The target was a peroxiredoxin-like family protein from Cerasicoccus.

Target sequence: MSAVEIGQPLPNSIRALPLLRGDGESVSVESLIAQPALVLVFLRHFGCLACREHVGLWKPHLATFAELGVRVNFVGNGDVDHLRGFIEKAGLANEPADVLTDPEQVVYAALGLENSVASVLSPGAMFNALRAVARGNLQTSVEGDPTQQGGVLIVDGEGKVALLHREARLGDYLPVEQALQTVKSLA

Starting minibinder sequence: SDYDRRVNEYARQIIELAGDDKEALAGLIQSIMAALAEGVQAGKSEAEINEAVLEVMRRFLEELDQ

Predicted starting complex, target first:
Amino acid sequence: MSAVEIGQPLPNSIRALPLLRGDGESVSVESLIAQPALVLVFLRHFGCLACREHVGLWKPHLATFAELGVRVNFVGNGDVDHLRGFIEKAGLANEPADVLTDPEQVVYAALGLENSVASVLSPGAMFNALRAVARGNLQTSVEGDPTQQGGVLIVDGEGKVALLHREARLGDYLPVEQALQTVKSLA
Amino acid sequence: SDYDRRVNEYARQIIELAGDDKEALAGLIQSIMAALAEGVQAGKSEAEINEAVLEVMRRFLEELDQ
């Protein structure tokens, strides 16, 4: 399995992997690559309290990404019903962003995103969860894999990896400003 | 901190006994998040909330022995 390296083409084995749209349509990662960039924001799962906090950090910037020609893609690992529910709950229906799902977590695994009990049950994860709850975020269901962590992948229009952030534990988000600066440098 | 050590100790036991049981772990995580939410809503101190989280983890381990 080819490694994902910043500055190198995204491996063909990853480009071929499927993601699902809200209507159940399967699309390859390759089909999403476009100028100036593809931005995939991998969520833990559609029901986690951190997902509202995470999306909430991105929402003020989505119009700016769109002005640069980029619709941000949020990716979860629940089923299509969970995906559609998430669009409503996260307030994304009228935002310039799309939501996809990877129910078999094949893209998550290929990017090396963390999936472990320790990433959720560590003291750092507990601190981040308390912070998220104190900010008004509440998880009421598990709508995907509870030990899966997220990350951010940015690929330029030629398929070269510009950024890969792997979250080590619950709440270890990439600052959105870093993603925005990366896209600006590609535009 | 004493909280960190106790969390790590319980987490180690949970990994050993239920590390592959995604359904059980989902229930545990939901219970932890409920304890956090309840504590915040009730205006409890961080120390009180931390003890509630540890109790959730302890009870989960106790139920695994059943």

All structures and outcomes were computed rather than measured, with each effect judged by comparing predicted interfaces.

## Candidate 1: position 11

The first candidate carried aspartate in place of Ala11, a residue in the binder's first helix that only grazed target Leu121. The mutation was predicted to destabilize the complex severely. No reliable binding pose emerged, possibly because a negative charge is costly to bury beside a hydrophobic leucine.

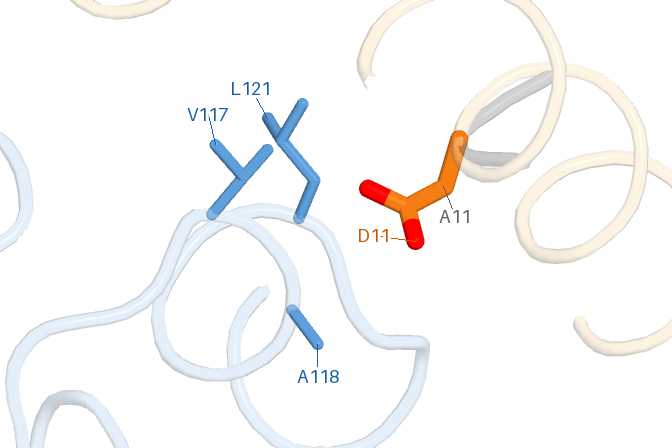
Aspartate (orange) in place of Ala11 (gray), overlaid on the earlier pose, with target Val117, Ala118 and Leu121 (blue). In every panel, a dashed line is a polar contact in that particular model; some don't hold up in repeat predictions, and the text doesn't count them.

## Candidate 2: position 29

In the binder's second helix, tryptophan was tested in place of Ile29, which packed against target Val120 and Pro146. Predicted affinity decreased. The binder could not be placed with confidence, suggesting that the large indole ring did not fit the space isoleucine had filled.

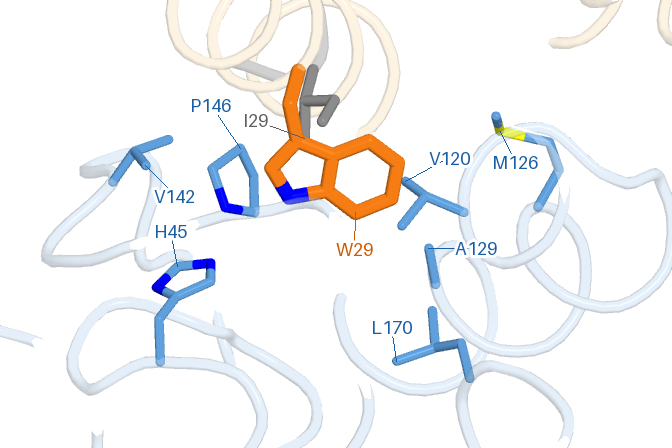
Tryptophan in place of Ile29, with target residues including Val120, Met126 and Pro146.

## Candidate 3: position 8

Methionine was introduced in place of Asn8, which rested on target Pro123 from the first helix. This candidate was expected to be a weaker binder. Its pose was uncertain, so contacts could not explain why a longer, more hydrophobic side chain fared worse.

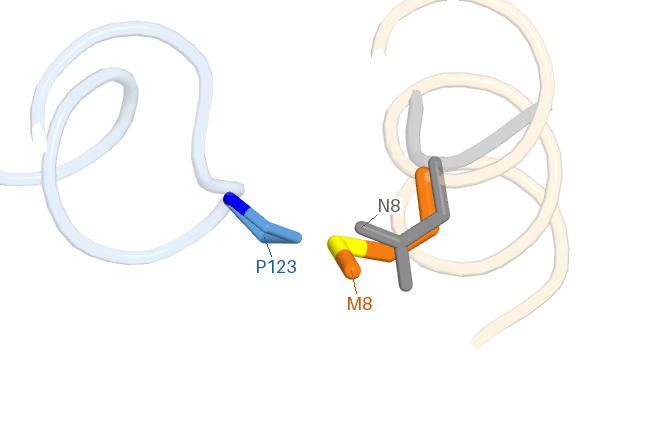
Methionine in place of Asn8, beside target Pro123.

## Candidate 4: position 57

This candidate had proline in place of Met57, a third-helix residue touching target Met126. Binding was predicted to weaken sharply, and no dependable pose was found. Proline lacks the backbone NH needed for helical hydrogen bonding, so it probably distorted the helix besides removing a hydrophobic side chain.

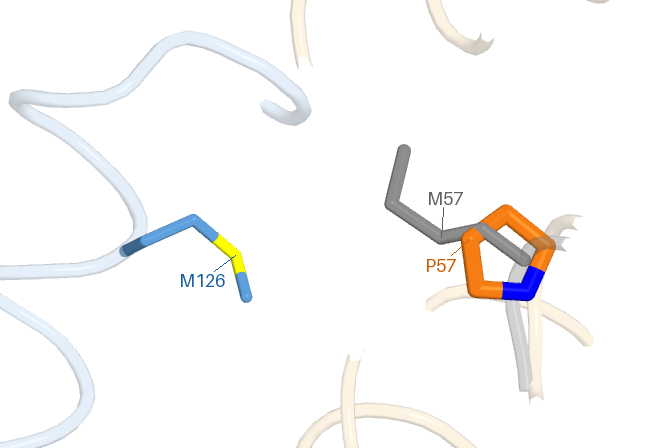
Proline in place of Met57, near target Met126.

## Candidate 5: position 11

Asparagine was tried in place of Ala11, which lay just within reach of target Leu121. The mutation was predicted to stabilize the complex, and this candidate became the current lead. Asn11 packed on Leu121 and hydrogen-bonded to its backbone, although binder Ile14 and Leu28 lost contact with that leucine. Unlike the similarly sized aspartate, asparagine is neutral and can donate a hydrogen bond, which likely explains their opposite outcomes.

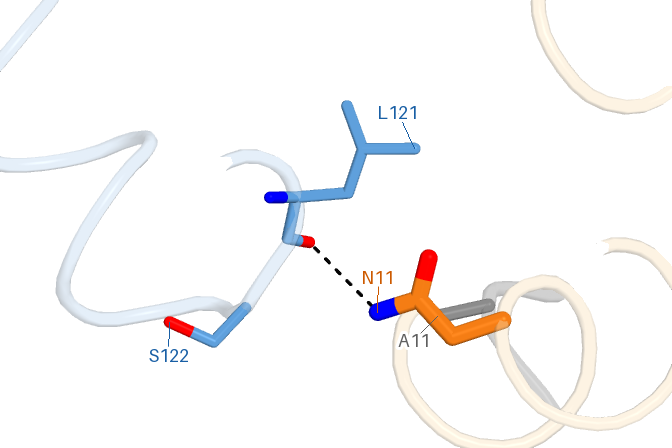
Asparagine in place of Ala11, with target Leu121 and Ser122.

## Candidate 6: positions 22 and 33

Two second-helix mutations were combined: arginine in place of Lys22 and glutamine in place of Met33. Lys22 had formed hydrogen bonds to target Asn115 and Thr147 and a salt bridge to Asp145, while Met33 touched target Ala129 and Gln139. Predicted affinity fell steeply, leaving no trustworthy pose. Disrupted polar bonds, poorer hydrophobic packing or both could have been responsible.

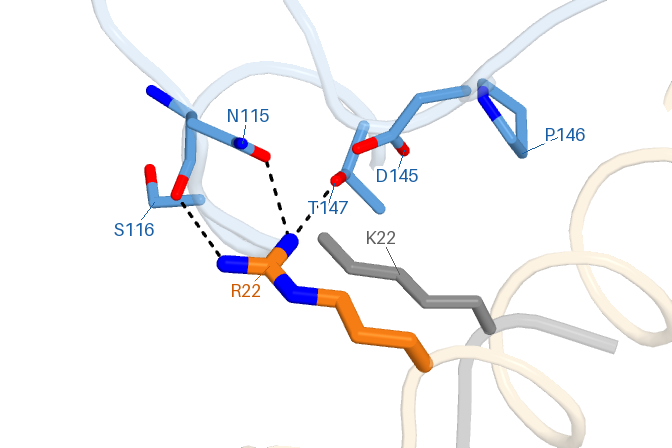
Arginine in place of Lys22, with target residues including Asn115, Asp145 and Thr147.

## Candidate 7: position 7

The first helix received phenylalanine in place of Val7, which contacted target Pro123. The candidate was expected to bind more weakly than the current lead. The ring reached target Leu121, Ser122, Pro123 and Met126, but binder Val53 lost its contact with Met126, and binder Lys22 packed less closely on target Asp145. The added bulk may have shifted the binder at the expense of existing contacts.

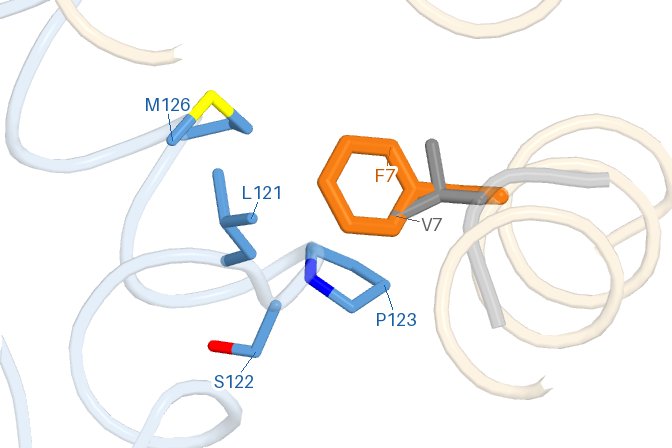
Phenylalanine in place of Val7, with target Leu121, Ser122, Pro123 and Met126.

## Candidate 8: position 36

Asparagine was tested in place of Leu36, which lay against target Ala129 and Leu130 from the second helix. A large destabilization of the complex was predicted, and the binder's placement became uncertain. A short polar amide was probably a poor match for this hydrophobic face of a target helix.

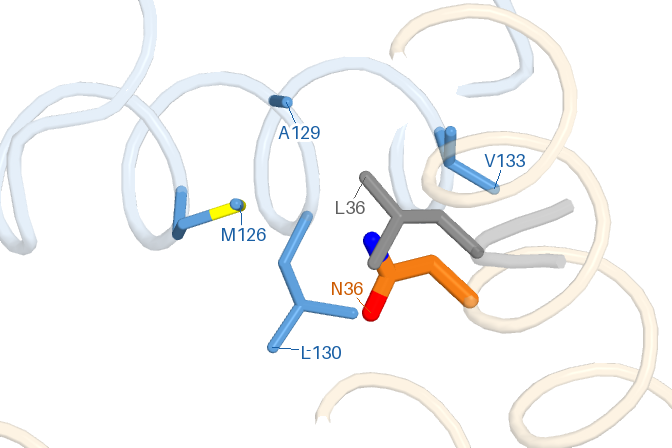
Asparagine in place of Leu36, with target Met126, Ala129, Leu130 and Val133.

## Candidate 9: position 22

Arginine in place of Lys22, the binder's link to target Asn115, Asp145 and Thr147, was next examined alone. It was predicted to weaken binding. Arg22 kept the salt bridge to Asp145 but neither hydrogen bond, suggesting that lysine's compact amino group fitted this site better than a broad guanidinium. The loss was smaller than in candidate 6, implying that glutamine at position 33 had added to the damage there.

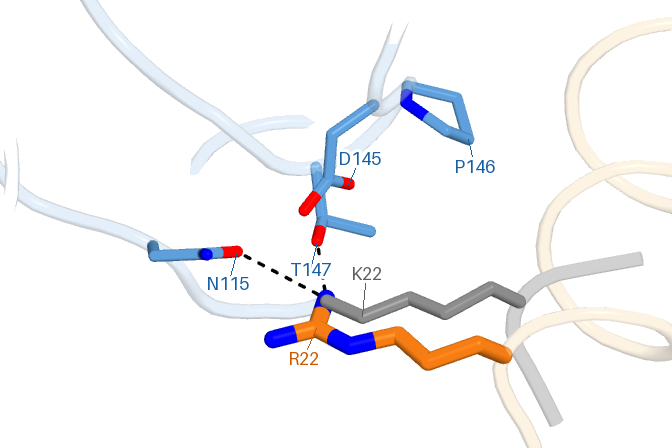
Arginine in place of Lys22, with target Asn115, Asp145, Pro146 and Thr147.

## Candidate 10: position 15

This candidate carried valine in place of Ile15, a first-helix contact with target Val117. Predicted affinity was essentially unchanged, and the mutation was not retained. Val15 still touched Val117, so isoleucine's extra carbon apparently contributed little.

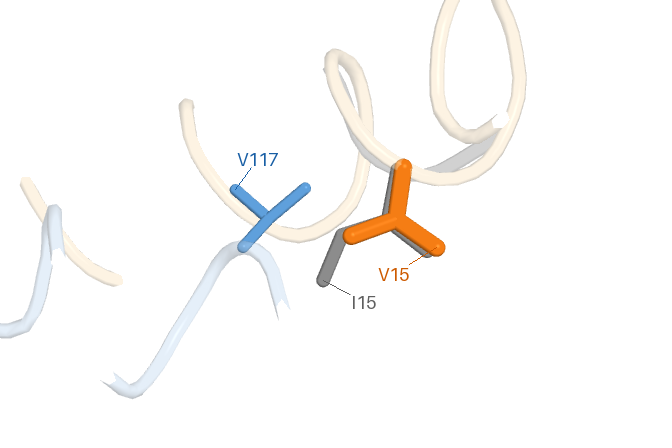
Valine in place of Ile15, beside target Val117.

## Candidate 11: position 34

Leucine was introduced in place of Ala34, a second-helix residue with no consistent target contact. This candidate was expected to be a stronger binder and became the current lead, with Asn11 retained. Leu34 packed on target Thr140, binder Gln30 gained hydrogen bonds to that threonine's side chain and backbone, and binder Ile29 reached target Leu121. The longer side chain may have steadied the Thr140 loop against the binder helix.

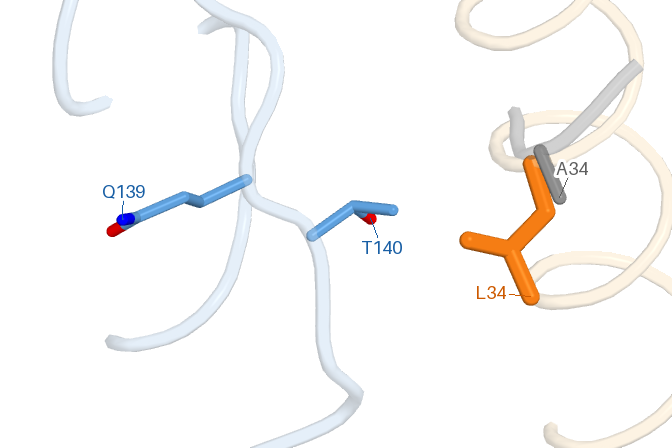
Leucine in place of Ala34, with target Gln139 and Thr140.

## Candidate 12: position 32

Glutamine was tried in place of Ile32, which packed from the second helix against target Leu121 and Met126. The mutation was predicted to destabilize the complex. Gln32 touched only Met126, and binder Gln30 traded its hydrogen bond with the target Thr140 side chain for one with Gln139. A polar amide probably suited the two hydrophobic neighbors poorly.

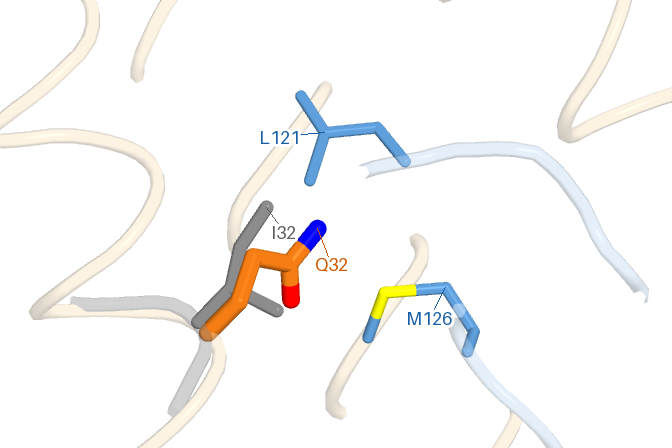
Glutamine in place of Ile32, with target Leu121 and Met126.

## Candidate 13: position 17

The binder's first helix was given glutamine in place of Leu17, which made no lasting contact with the target. Binding was predicted to stay about the same, and the current lead was kept. Gln17 also remained clear of the target, which likely explains the tolerance.

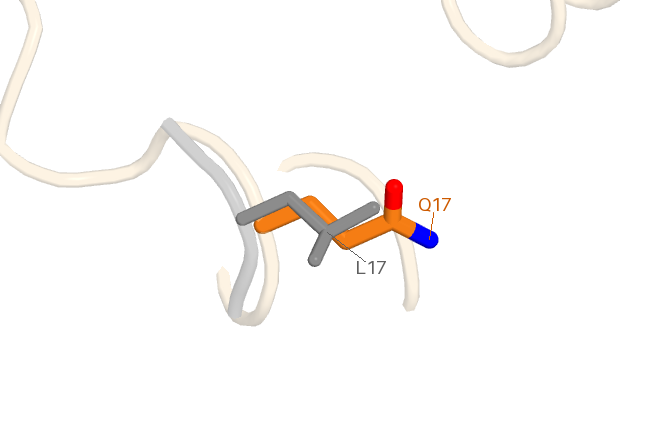
Glutamine in place of Leu17, with no target residue near enough to show.

## Candidate 14: positions 22 and 26

Glutamate in place of Lys22 was paired with leucine in place of Ala26. The lysine had bonded to target Asn115, Asp145 and Thr147, and the alanine sat against target Val142 and Pro146. The candidate was expected to be a far weaker binder, and it lacked a reliable pose. Glutamate may have repelled Asp145 and leucine may have crowded the same loop, but their effects were not separated.

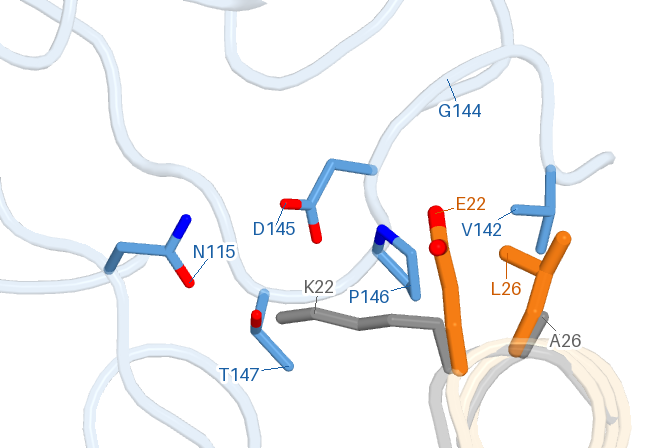
Glutamate in place of Lys22 and leucine in place of Ala26, overlaid on the earlier pose near target Val142, Asp145 and Pro146.

## Candidate 15: positions 32 and 46

This candidate combined valine in place of Ile32, which touched target Leu121 and Met126, with valine in place of Glu46, which touched target Leu130 from the third helix. Predicted affinity increased, and both mutations joined Asn11 and Leu34 in the current lead.

Each valine kept its predecessor's partners. Binder Leu28 regained target Leu121 and binder Ile29 reached target Thr147, while binder Ile15 and Leu36 lost target Val117 and Leu130, respectively. Less bulk at position 32 may have allowed a closer fit, and valine may have suited Leu130 better than a charged glutamate, but neither mutation was tested alone.

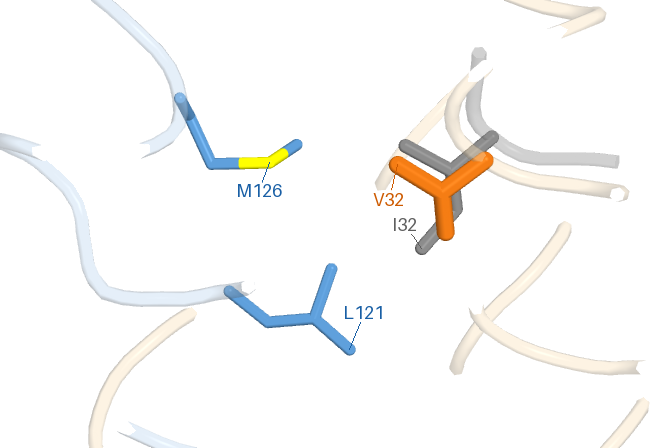
Valine in place of Ile32, with target Leu121 and Met126.

## Candidate 16: position 32

Phenylalanine was tested in place of Val32, the binder residue adjoining target Leu121 and Met126. It was predicted to weaken binding greatly. Phe32 kept both partners and added target Ala129, but binder Ile29 lost target Leu121 and Thr147, and binder Gln30 lost its hydrogen bond to the target Thr140 side chain. The ring may have wedged the second helix out of position; with the glutamine result, this suggested a site for a compact nonpolar residue.

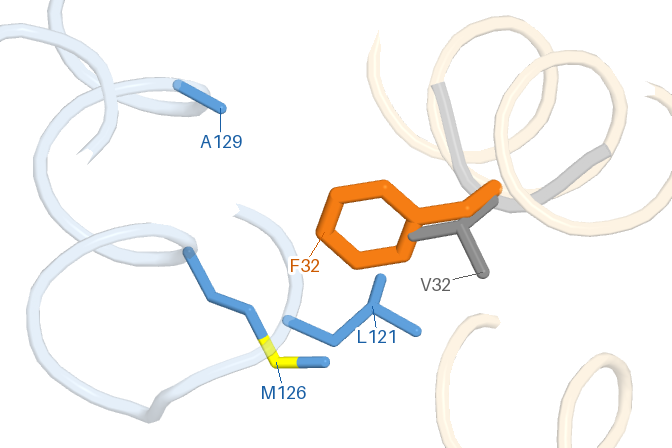
Phenylalanine in place of Val32, with target Leu121, Met126 and Ala129.

## Candidate 17: positions 30 and 41

The second helix received histidine in place of Gln30 and tyrosine in place of Gln41. Gln30 had hydrogen-bonded to target Thr140 and packed along Ser141 and Val142, while Gln41 touched target Leu138. The pair was predicted to destabilize the complex substantially. His30 only brushed target Gln139 and Thr140, and Tyr41 made no consistent contact. The rigid rings may have been unable to follow the loop as the glutamines did, though the loss could not be assigned to either one.

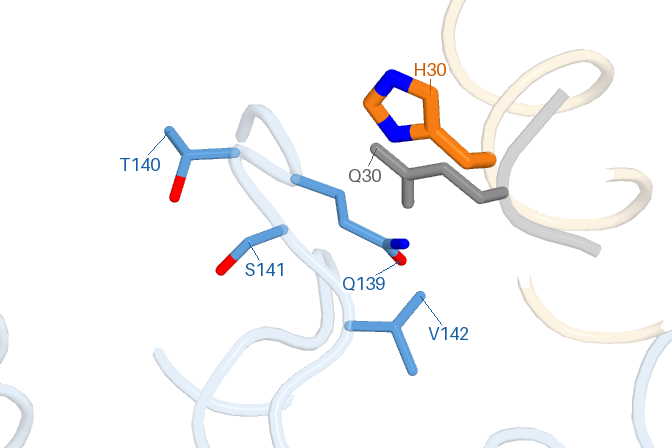
Histidine in place of Gln30, with target Gln139, Thr140, Ser141 and Val142.

## Overall best design and target preferences

Candidate 15 was the best overall, carrying Asn11, Val32, Leu34 and Val46. Its interface was modelled with confidence, and it was expected to be a much stronger binder than the starting design.

Final sequence: SDYDRRVNEYNRQIIELAGDDKEALAGLIQSVMLALAEGVQAGKSVAEINEAVLEVMRRFLEELDQ

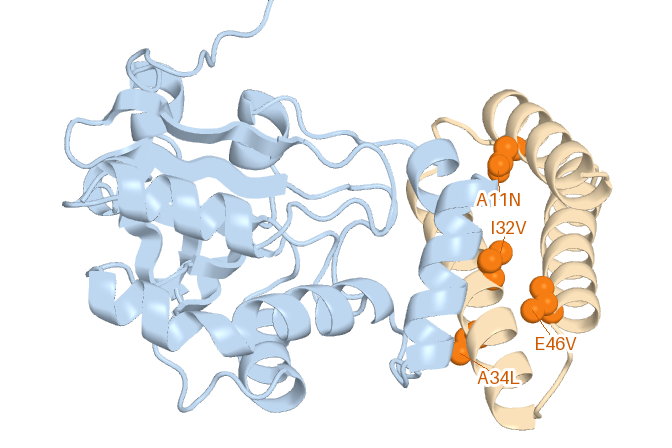
The final complex, with the target pale blue, the binder pale orange and the mutated side chains as orange spheres.

The predictions favored a second helix that laid moderately sized nonpolar side chains on the target's hydrophobic surface: Ile29 on Val120, Leu121 and Pro146; valine or isoleucine at position 32 on Leu121 and Met126; Met33 and Leu36 on Ala129; and Leu34 on Thr140. From the third helix, Val46 and Ile49 covered target Leu130, and Val53 met target Met126.

Polar residues were favored where they had specific partners: neutral Asn11 at the target's Leu121 backbone, Lys22 at Asn115, Asp145 and Thr147, and probably Gln30 at Thr140. Binder positions 15 and 17 tolerated the substitutions tried. The predictions argued against aromatic bulk at binder positions 7, 29 and 32, polar amides at 32, 36 and probably 33, methionine at 8, a negative charge at 11, replacement of Lys22 even by arginine, and proline within the third helix.